Designing a minibinder for a Sphingopyxis Hpt domain-containing protein

Target sequence: MSRDLRVAFIESARELADLMRRARCDANWLVAAERLKSLSATFGIIPLIQLAEEAMSGVPGDPVVLREINALVESID

Starting binder sequence: MSALEEARKLIRNIELNFIDIMKRVKSEEAAEELYDSQLKALDEVEKAAEEALDEDITEEELKIVKSEVKIAKKKIKKLYKKAIKKIKKKKKAQ

The site is mostly helical and includes the target's N-terminal residues. It combines nonpolar side chains (Leu5, Ala8, Leu39, Phe43) with charged and polar ones (Ser2, Asp4, Glu11, Ser12, Glu15, Glu34, Arg35, Ser38, Thr42). The 94-residue binder meets it with its first two helices and the loop between them.

Every structure and binding effect here is computed, not measured in a laboratory. Each candidate changes the binder and is compared with the reference, the best design so far, initially the starting sequence.

1. Leu16 rests against target Arg35. Arg24 lies along target Ala8, Glu11 and Ser12, forming salt bridges with Glu11 and Glu15. Glu33 touches target Met1 and Leu5 and hydrogen-bonds to Ser2. Is Leu16Arg/Arg24Tyr/Glu33Met predicted to give a stronger binder, a weaker binder, or no change? Result: A much weaker binder. No reliable complex emerges. Placing a positive charge beside target Arg35 while removing salt bridges could be costly, but the changes cannot be separated.

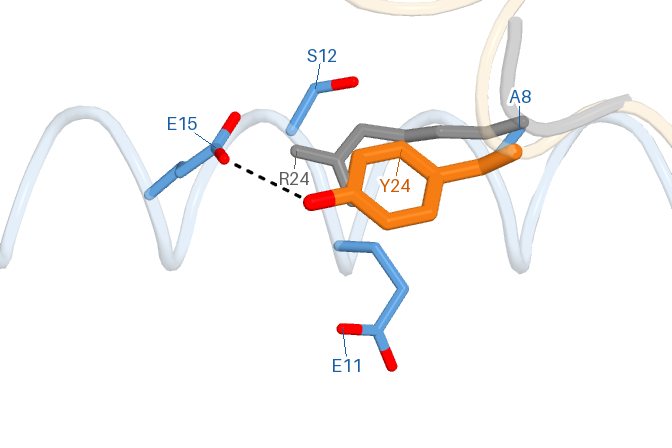
Arg24Tyr near target Ala8, Glu11, Ser12 and Glu15, with the old side chain gray, the new one orange and target residues blue. Dashes in these pictures mark polar contacts in a single prediction; the text counts only contacts that most of the models share.

2. Asn17 hydrogen-bonds to the backbone and side chain of target Arg35 and touches Leu39. Val25, in the loop, grazes target Asp4, Leu5 and Ala8, while Glu33 bonds to target Ser2. Suppose Asn17Leu/Val25Thr/Glu33Asp were present. Would predicted binding be poorer? Result: Yes, far poorer. The binder cannot be placed with confidence. Leucine's side chain cannot make asparagine's hydrogen bonds, which is one possible cause.

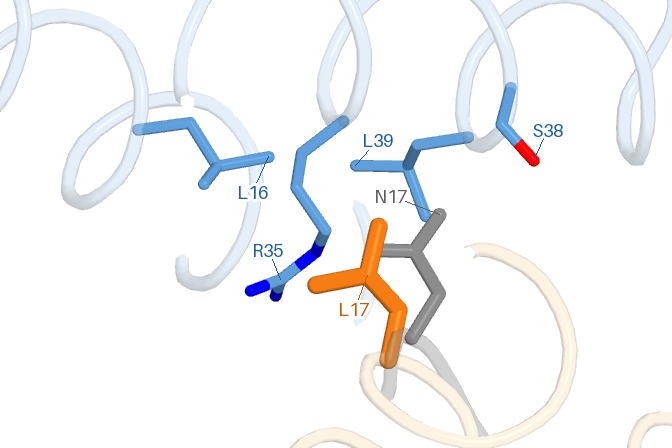
Asn17Leu laid onto the reference pose, near target Arg35, Ser38 and Leu39.

3. Asn17, in the first helix, supplies those hydrogen bonds to target Arg35. Does Asn17Met alone strengthen or weaken the modelled complex? Result: It weakens it. Met17 touches target Leu39 and Thr42, but the bonds are gone. Binder Asn13 and Leu16 also lose Arg35, and binder Leu34 loses target Leu5. The small amide probably holds the helix in a position that nonpolar contact alone does not maintain.

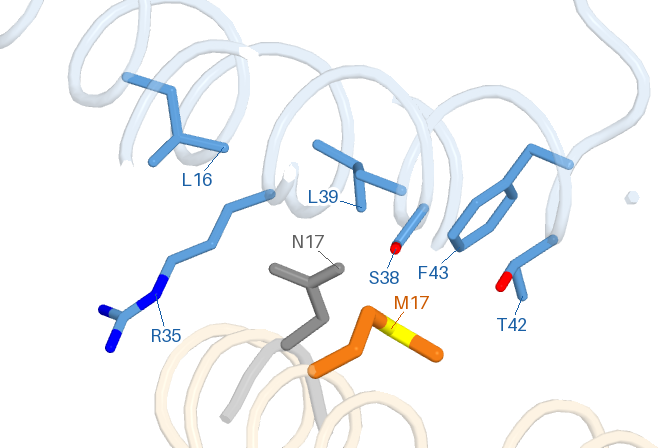
Asn17Met near target Arg35, Leu39, Thr42 and Phe43.

4. Leu16 touches target Arg35, the backbone of loop residue Lys26 bonds to target Asp4, and Leu34 in the second helix meets target Leu5. Predicted gain, loss or no change from Leu16Met/Lys26Pro/Leu34Ile? Result: A large loss. Met16 keeps Arg35 and Ile34 adds target Phe43, but Pro26 only leans against Asp4. Binder Ser27 loses its backbone bond to Asp4, and Ile21 loses target Ala8. Proline lacks a backbone NH and may disturb the loop, though its share of the loss is unknown.

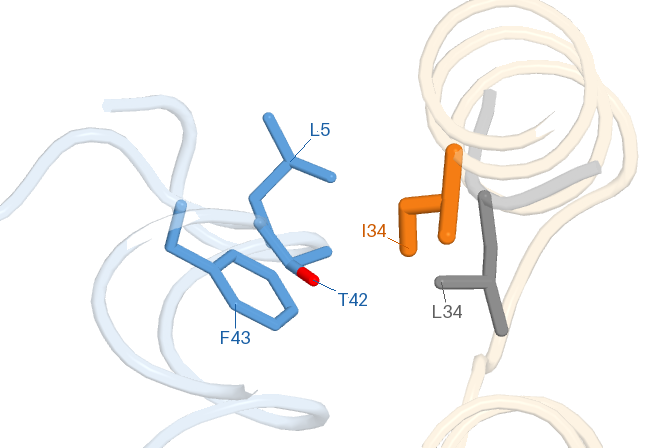
Leu34Ile near target Leu5, Thr42 and Phe43.

5. Leu34 sits within the second helix, against target Leu5. Which label fits the predicted effect of Leu34Pro: beneficial, detrimental, or neutral? Result: Strongly detrimental. The model finds no dependable binding arrangement. Proline interrupts helical hydrogen bonding, so the damage may involve the helix itself as well as the leucine contact.

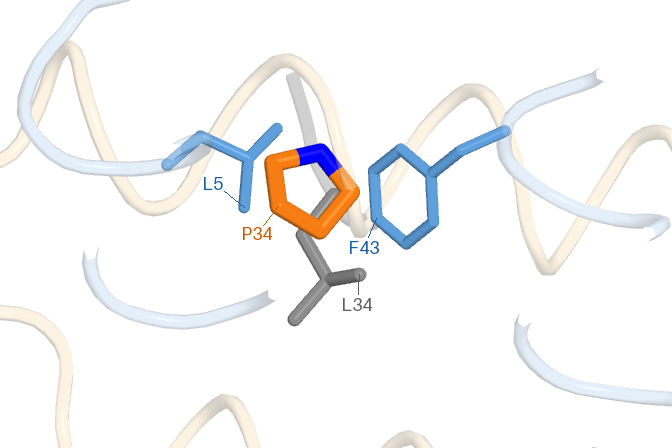
Leu34Pro laid onto the reference pose, near target Leu5 and Phe43.

6. Leu16 contacts target Arg35, Arg24 pairs with target Glu11 and Glu15, and Lys26 bonds through its backbone to target Asp4. Sort Leu16Tyr/Arg24Met/Lys26His by predicted binding: stronger, weaker, or unchanged? Result: Much weaker. Met24 lies along the same stretch without salt bridges, while Tyr16 and His26 make no lasting target contact. Binder Asp20 gains a salt bridge to Arg35, but Asn17 trades its Arg35 bonds for one to target Ser38. Losing these bonds and the loop contact plausibly contributes.

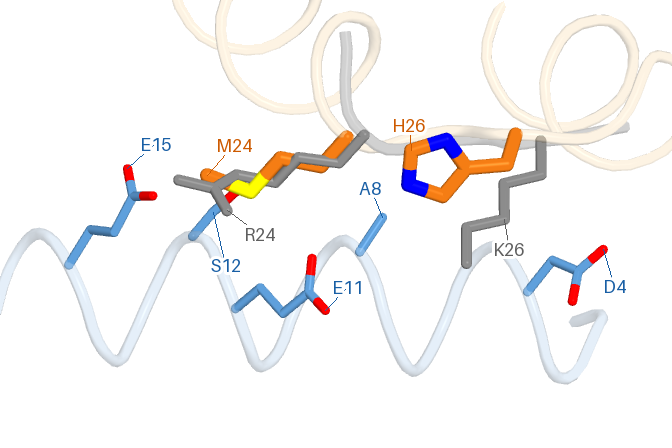
Arg24Met and Lys26His near target Asp4, Ala8, Glu11, Ser12 and Glu15.

7. Arg24 pairs with target Glu11 and Glu15. In the second helix, Ser37 just reaches target Thr42 and Ala41 has no consistent partner. Suppose Arg24Lys/Ser37Leu/Ala41Gln were present. Would the binder be a poorer one in the model? Result: No, a better one, and it becomes the reference. Lys24 keeps the Glu15 salt bridge, Leu37 meets target Phe43, and Gln41 hydrogen-bonds to target Ser38 and Thr42. Binder Asp20 swaps its bond to target Ser12 for a salt bridge with Arg35. Extending the second helix's contacts is a likely benefit, but no change can be credited individually.

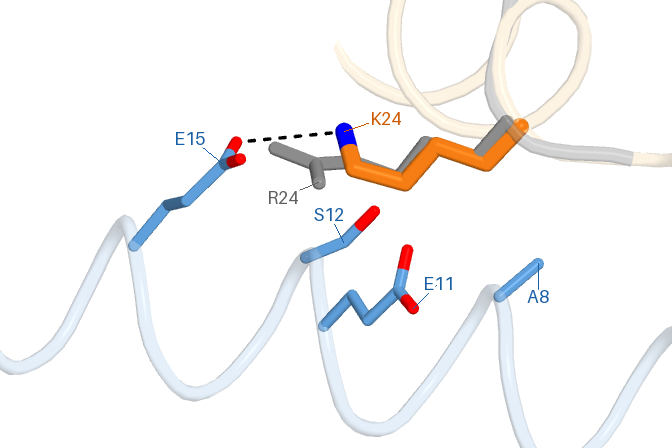
Arg24Lys near target Ala8, Glu11, Ser12 and Glu15.

8. Ile14, in the first helix, only brushes target Ser38. Does Ile14Leu strengthen or weaken the predicted complex? Result: It strengthens it, and is carried into the new reference. Leu14 lightly touches target Ser38 and Thr42. Binder Gln38 and Gln41 lose their hydrogen bonds to Thr42, and Gln41 its bond to the Ser38 backbone, so the contacts do not explain the gain. Leucine's greater preference for helices might help.

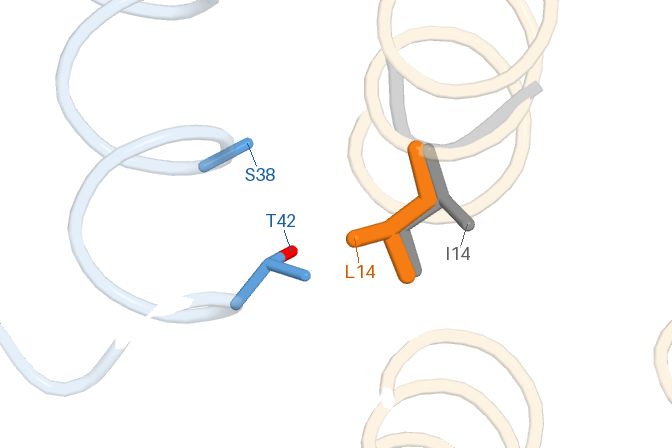
Ile14Leu near target Ser38 and Thr42.

9. Lys24 lies against target Ala8 and Glu11 and forms a salt bridge with Glu15. Gain, loss or no change in computed binding from Lys24Leu? Result: Essentially no change, so the reference keeps lysine. Leu24 touches target Ala8, Glu11 and Ser12 without a salt bridge. Contact from the side chain's carbon atoms may matter more here than charge.

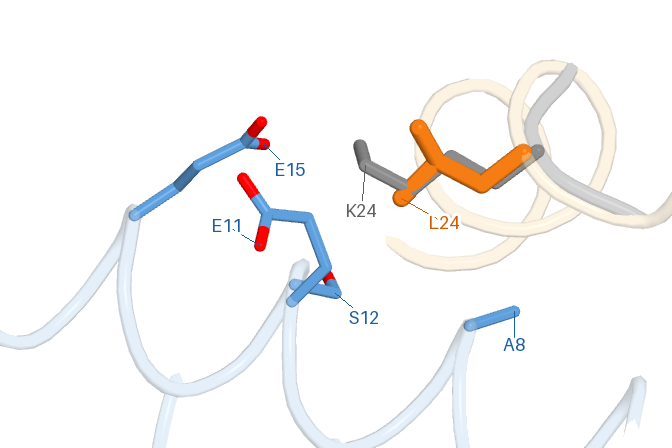
Lys24Leu near target Ala8, Glu11, Ser12 and Glu15.

10. Lys24 again starts out paired with target Glu15. Choose one label for the modelled effect of Lys24Tyr: beneficial, detrimental, or neutral? Result: Neutral, and lysine stays. Tyr24 lies over target Ala8, Glu11 and Glu15 and hydrogen-bonds to Glu15. The position appears to accept varied shapes, which suggests that tyrosine alone does not account for the loss in candidate 1, although the reference has since changed.

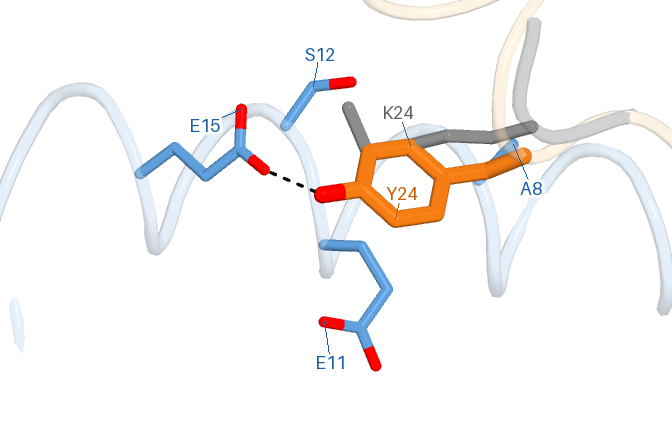
Lys24Tyr near target Ala8, Glu11, Ser12 and Glu15.

11. Ile21, in the first helix, sits among target Ala8, Leu39 and Phe43. In which bin does the prediction put Ile21Phe: stronger binder, weaker binder, or no change? Result: A far weaker binder. Phe21 retains those neighbours and also reaches target Leu5 and Phe9, so the contacts alone do not explain the loss. The rigid ring may be too bulky for a space that isoleucine already fills well.

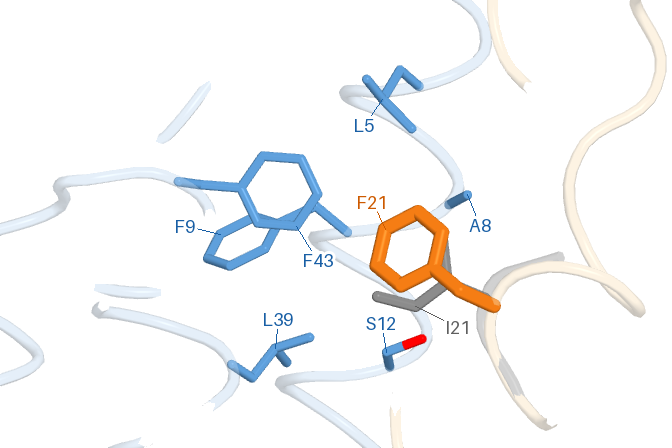
Ile21Phe among target Leu5, Ala8, Phe9, Leu39 and Phe43.

12. Leu16 touches target Arg35, Asn17 hydrogen-bonds to it, and the Lys26 backbone bonds to target Asp4. Suppose Leu16Lys/Asn17Phe/Lys26Leu were present. Would binding be expected to suffer? Result: Yes, badly. Leu26 preserves the backbone bond, but Lys16 brings a like charge close to Arg35. Phe17 touches target Leu39 and Thr42 without bonding to Arg35, and binder Asn13 loses Arg35 too. This resembles Asn17Met, possibly with repulsion adding to the cost.

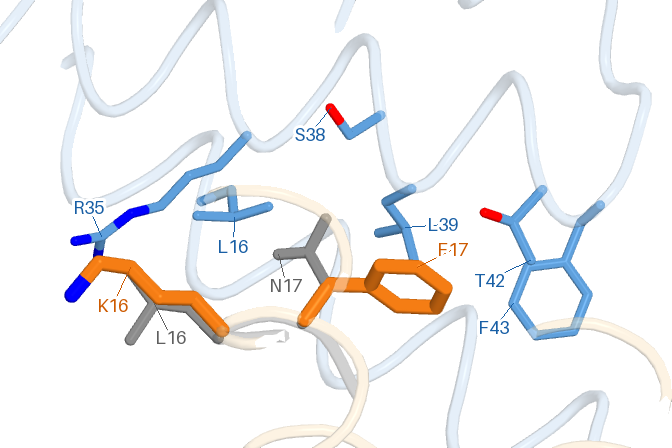
Asn17Phe and Leu16Lys near target Arg35, Leu39, Thr42 and Phe43.

13. Asn13, a helical turn before Asn17, rests against target Arg35. Does Asn13Glu strengthen or weaken the computed complex? Result: It does neither, and is not kept. Glu13 lies against the similarly charged target Glu34, and binder Lys9 loses its close packing there. Binder Asn17 gains a hydrogen bond to target Ser38. These small shifts may offset one another.

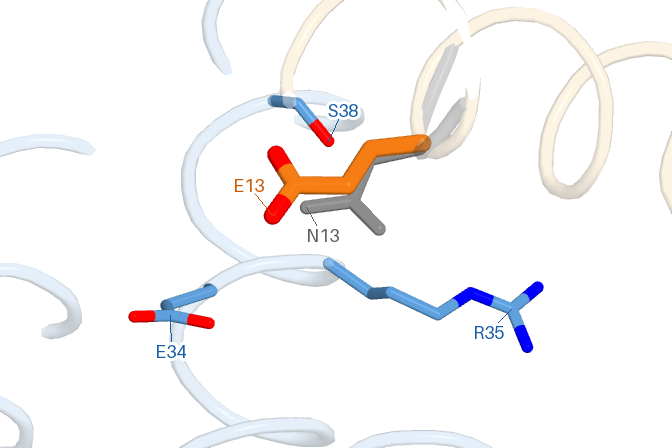
Asn13Glu near target Glu34, Arg35 and Ser38.

14. Leu16 meets target Arg35, Ile21 sits among target Ala8, Leu39 and Phe43, and Leu34 now touches both target Leu5 and Phe43. Predicted gain, loss or no change from Leu16Met/Ile21Arg/Leu34Phe? Result: A large loss. The complex can no longer be modelled reliably. Putting a charge and an extra ring into the nonpolar centre probably spoils the fit, although no single cause is isolated.

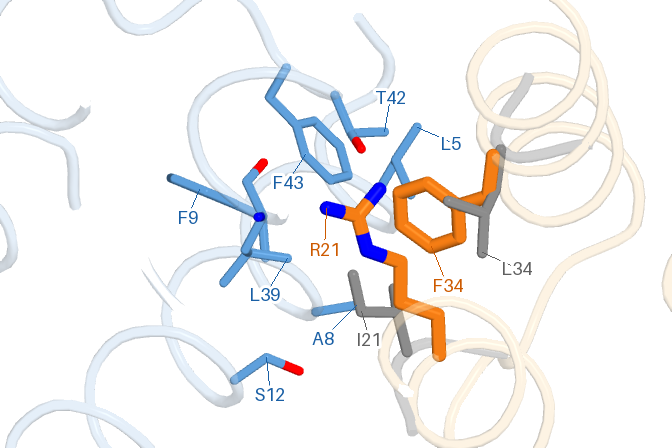
Ile21Arg and Leu34Phe laid onto the reference pose, near target Leu5, Ala8, Leu39 and Phe43.

15. Ser27, in the loop, hydrogen-bonds to target Asp4 through both backbone and side chain. Is Ser27Arg predicted to be beneficial, detrimental, or neutral? Result: Neutral, so serine remains. Arg27 keeps the backbone bond and rests against Asp4 without forming a salt bridge. The serine hydroxyl appears dispensable when the backbone bond survives.

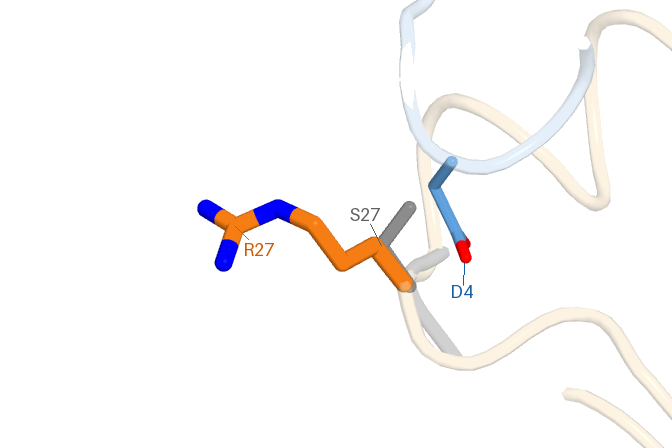
Ser27Arg beside target Asp4.

16. Leu16 touches target Arg35, Glu33 bonds to target Ser2 and contacts Leu5, and Leu37 lies against target Phe43. Sort Leu16Glu/Glu33Ala/Leu37Asn by expected binding: stronger, weaker, or unchanged? Result: Weaker. Glu16 gains a salt bridge to Arg35, and Asn37 bonds to the backbone of target Thr42 in place of the Phe43 contact. Ala33 loses Ser2 and hardly reaches Leu5. The new polar interactions may not repay the lost nonpolar packing.

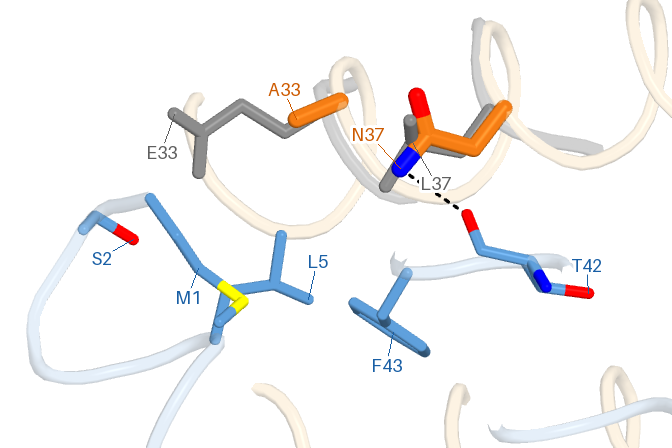
Glu33Ala and Leu37Asn near target Ser2, Leu5, Thr42 and Phe43.

17. Lys26 engages target Asp4 through a backbone hydrogen bond. Suppose Lys26Arg were present. Would the modelled binder become poorer? Result: No, it is about as good as before, and the reference stands. Arg26 makes the same bond and adds no other contact. Exchanging similar side chains probably matters little when the backbone does the work.

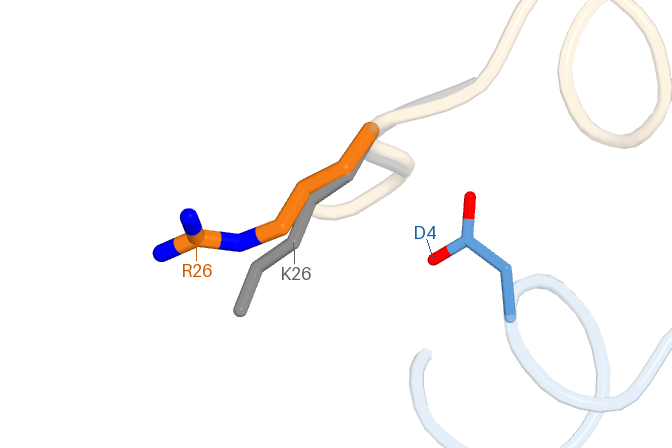
Lys26Arg beside target Asp4.

18. Glu33 hydrogen-bonds to the backbone and side chain of target Ser2 and touches Leu5. Does Glu33Arg strengthen or weaken the predicted complex? Result: It does neither, and glutamate stays. Arg33 loses the Ser2 bonds but still lies against Leu5. Those bonds seem optional, and a long side chain of either charge may be enough here.

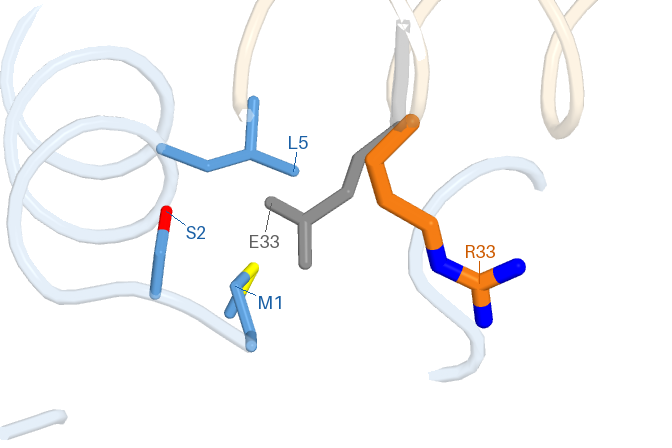
Glu33Arg near target Met1, Ser2 and Leu5.

The best design overall is candidate 8, carrying Ile14Leu/Arg24Lys/Ser37Leu/Ala41Gln. It is predicted to bind far better than the starting design, with a confidently modelled interface.

Final binder sequence: MSALEEARKLIRNLELNFIDIMKKVKSEEAAEELYDLQLKQLDEVEKAAEEALDEDITEEELKIVKSEVKIAKKKIKKLYKKAIKKIKKKKKAQ

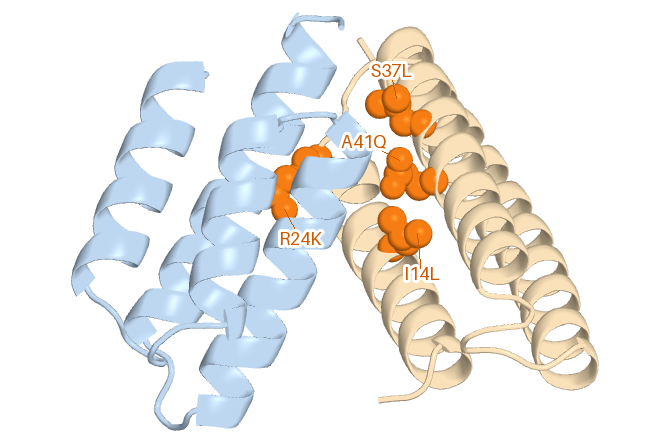
The whole final complex, with the target pale blue, the binder pale orange and side chains that differ from the start shown as orange spheres.

What does this target want from a binder? The predictions favor aliphatic side chains over its nonpolar patch: binder Ile21 against target Ala8, Leu39 and Phe43, Leu34 against target Leu5 and Phe43, and Leu37 against target Phe43. Beside these, they favor the small amide of binder Asn17 bonding to target Arg35, and a loop whose backbone at positions 26 and 27 bonds to target Asp4.

Binder Leu14 is preferred to isoleucine for reasons the contacts leave unclear. Binder Gln41 ends up touching target Thr42 and bonding to the backbone of target Ala41, but its benefit, like that of Leu37, is never tested alone. Keeping binder Leu16 against target Arg35 is prudent, though every replacement comes with other changes.

The predictions are more tolerant elsewhere on the binder: position 24 accepts lysine, leucine or tyrosine, position 13 accepts glutamate, and positions 26, 27 and 33 each accept arginine, all without gain. They disfavor a nonpolar replacement for Asn17, an aromatic ring at 21 and proline at 34. Combinations that put a positive charge at 16 or 21, or proline at 26, also fare badly. Across these models, extra contacts or salt bridges are no guarantee of stronger binding.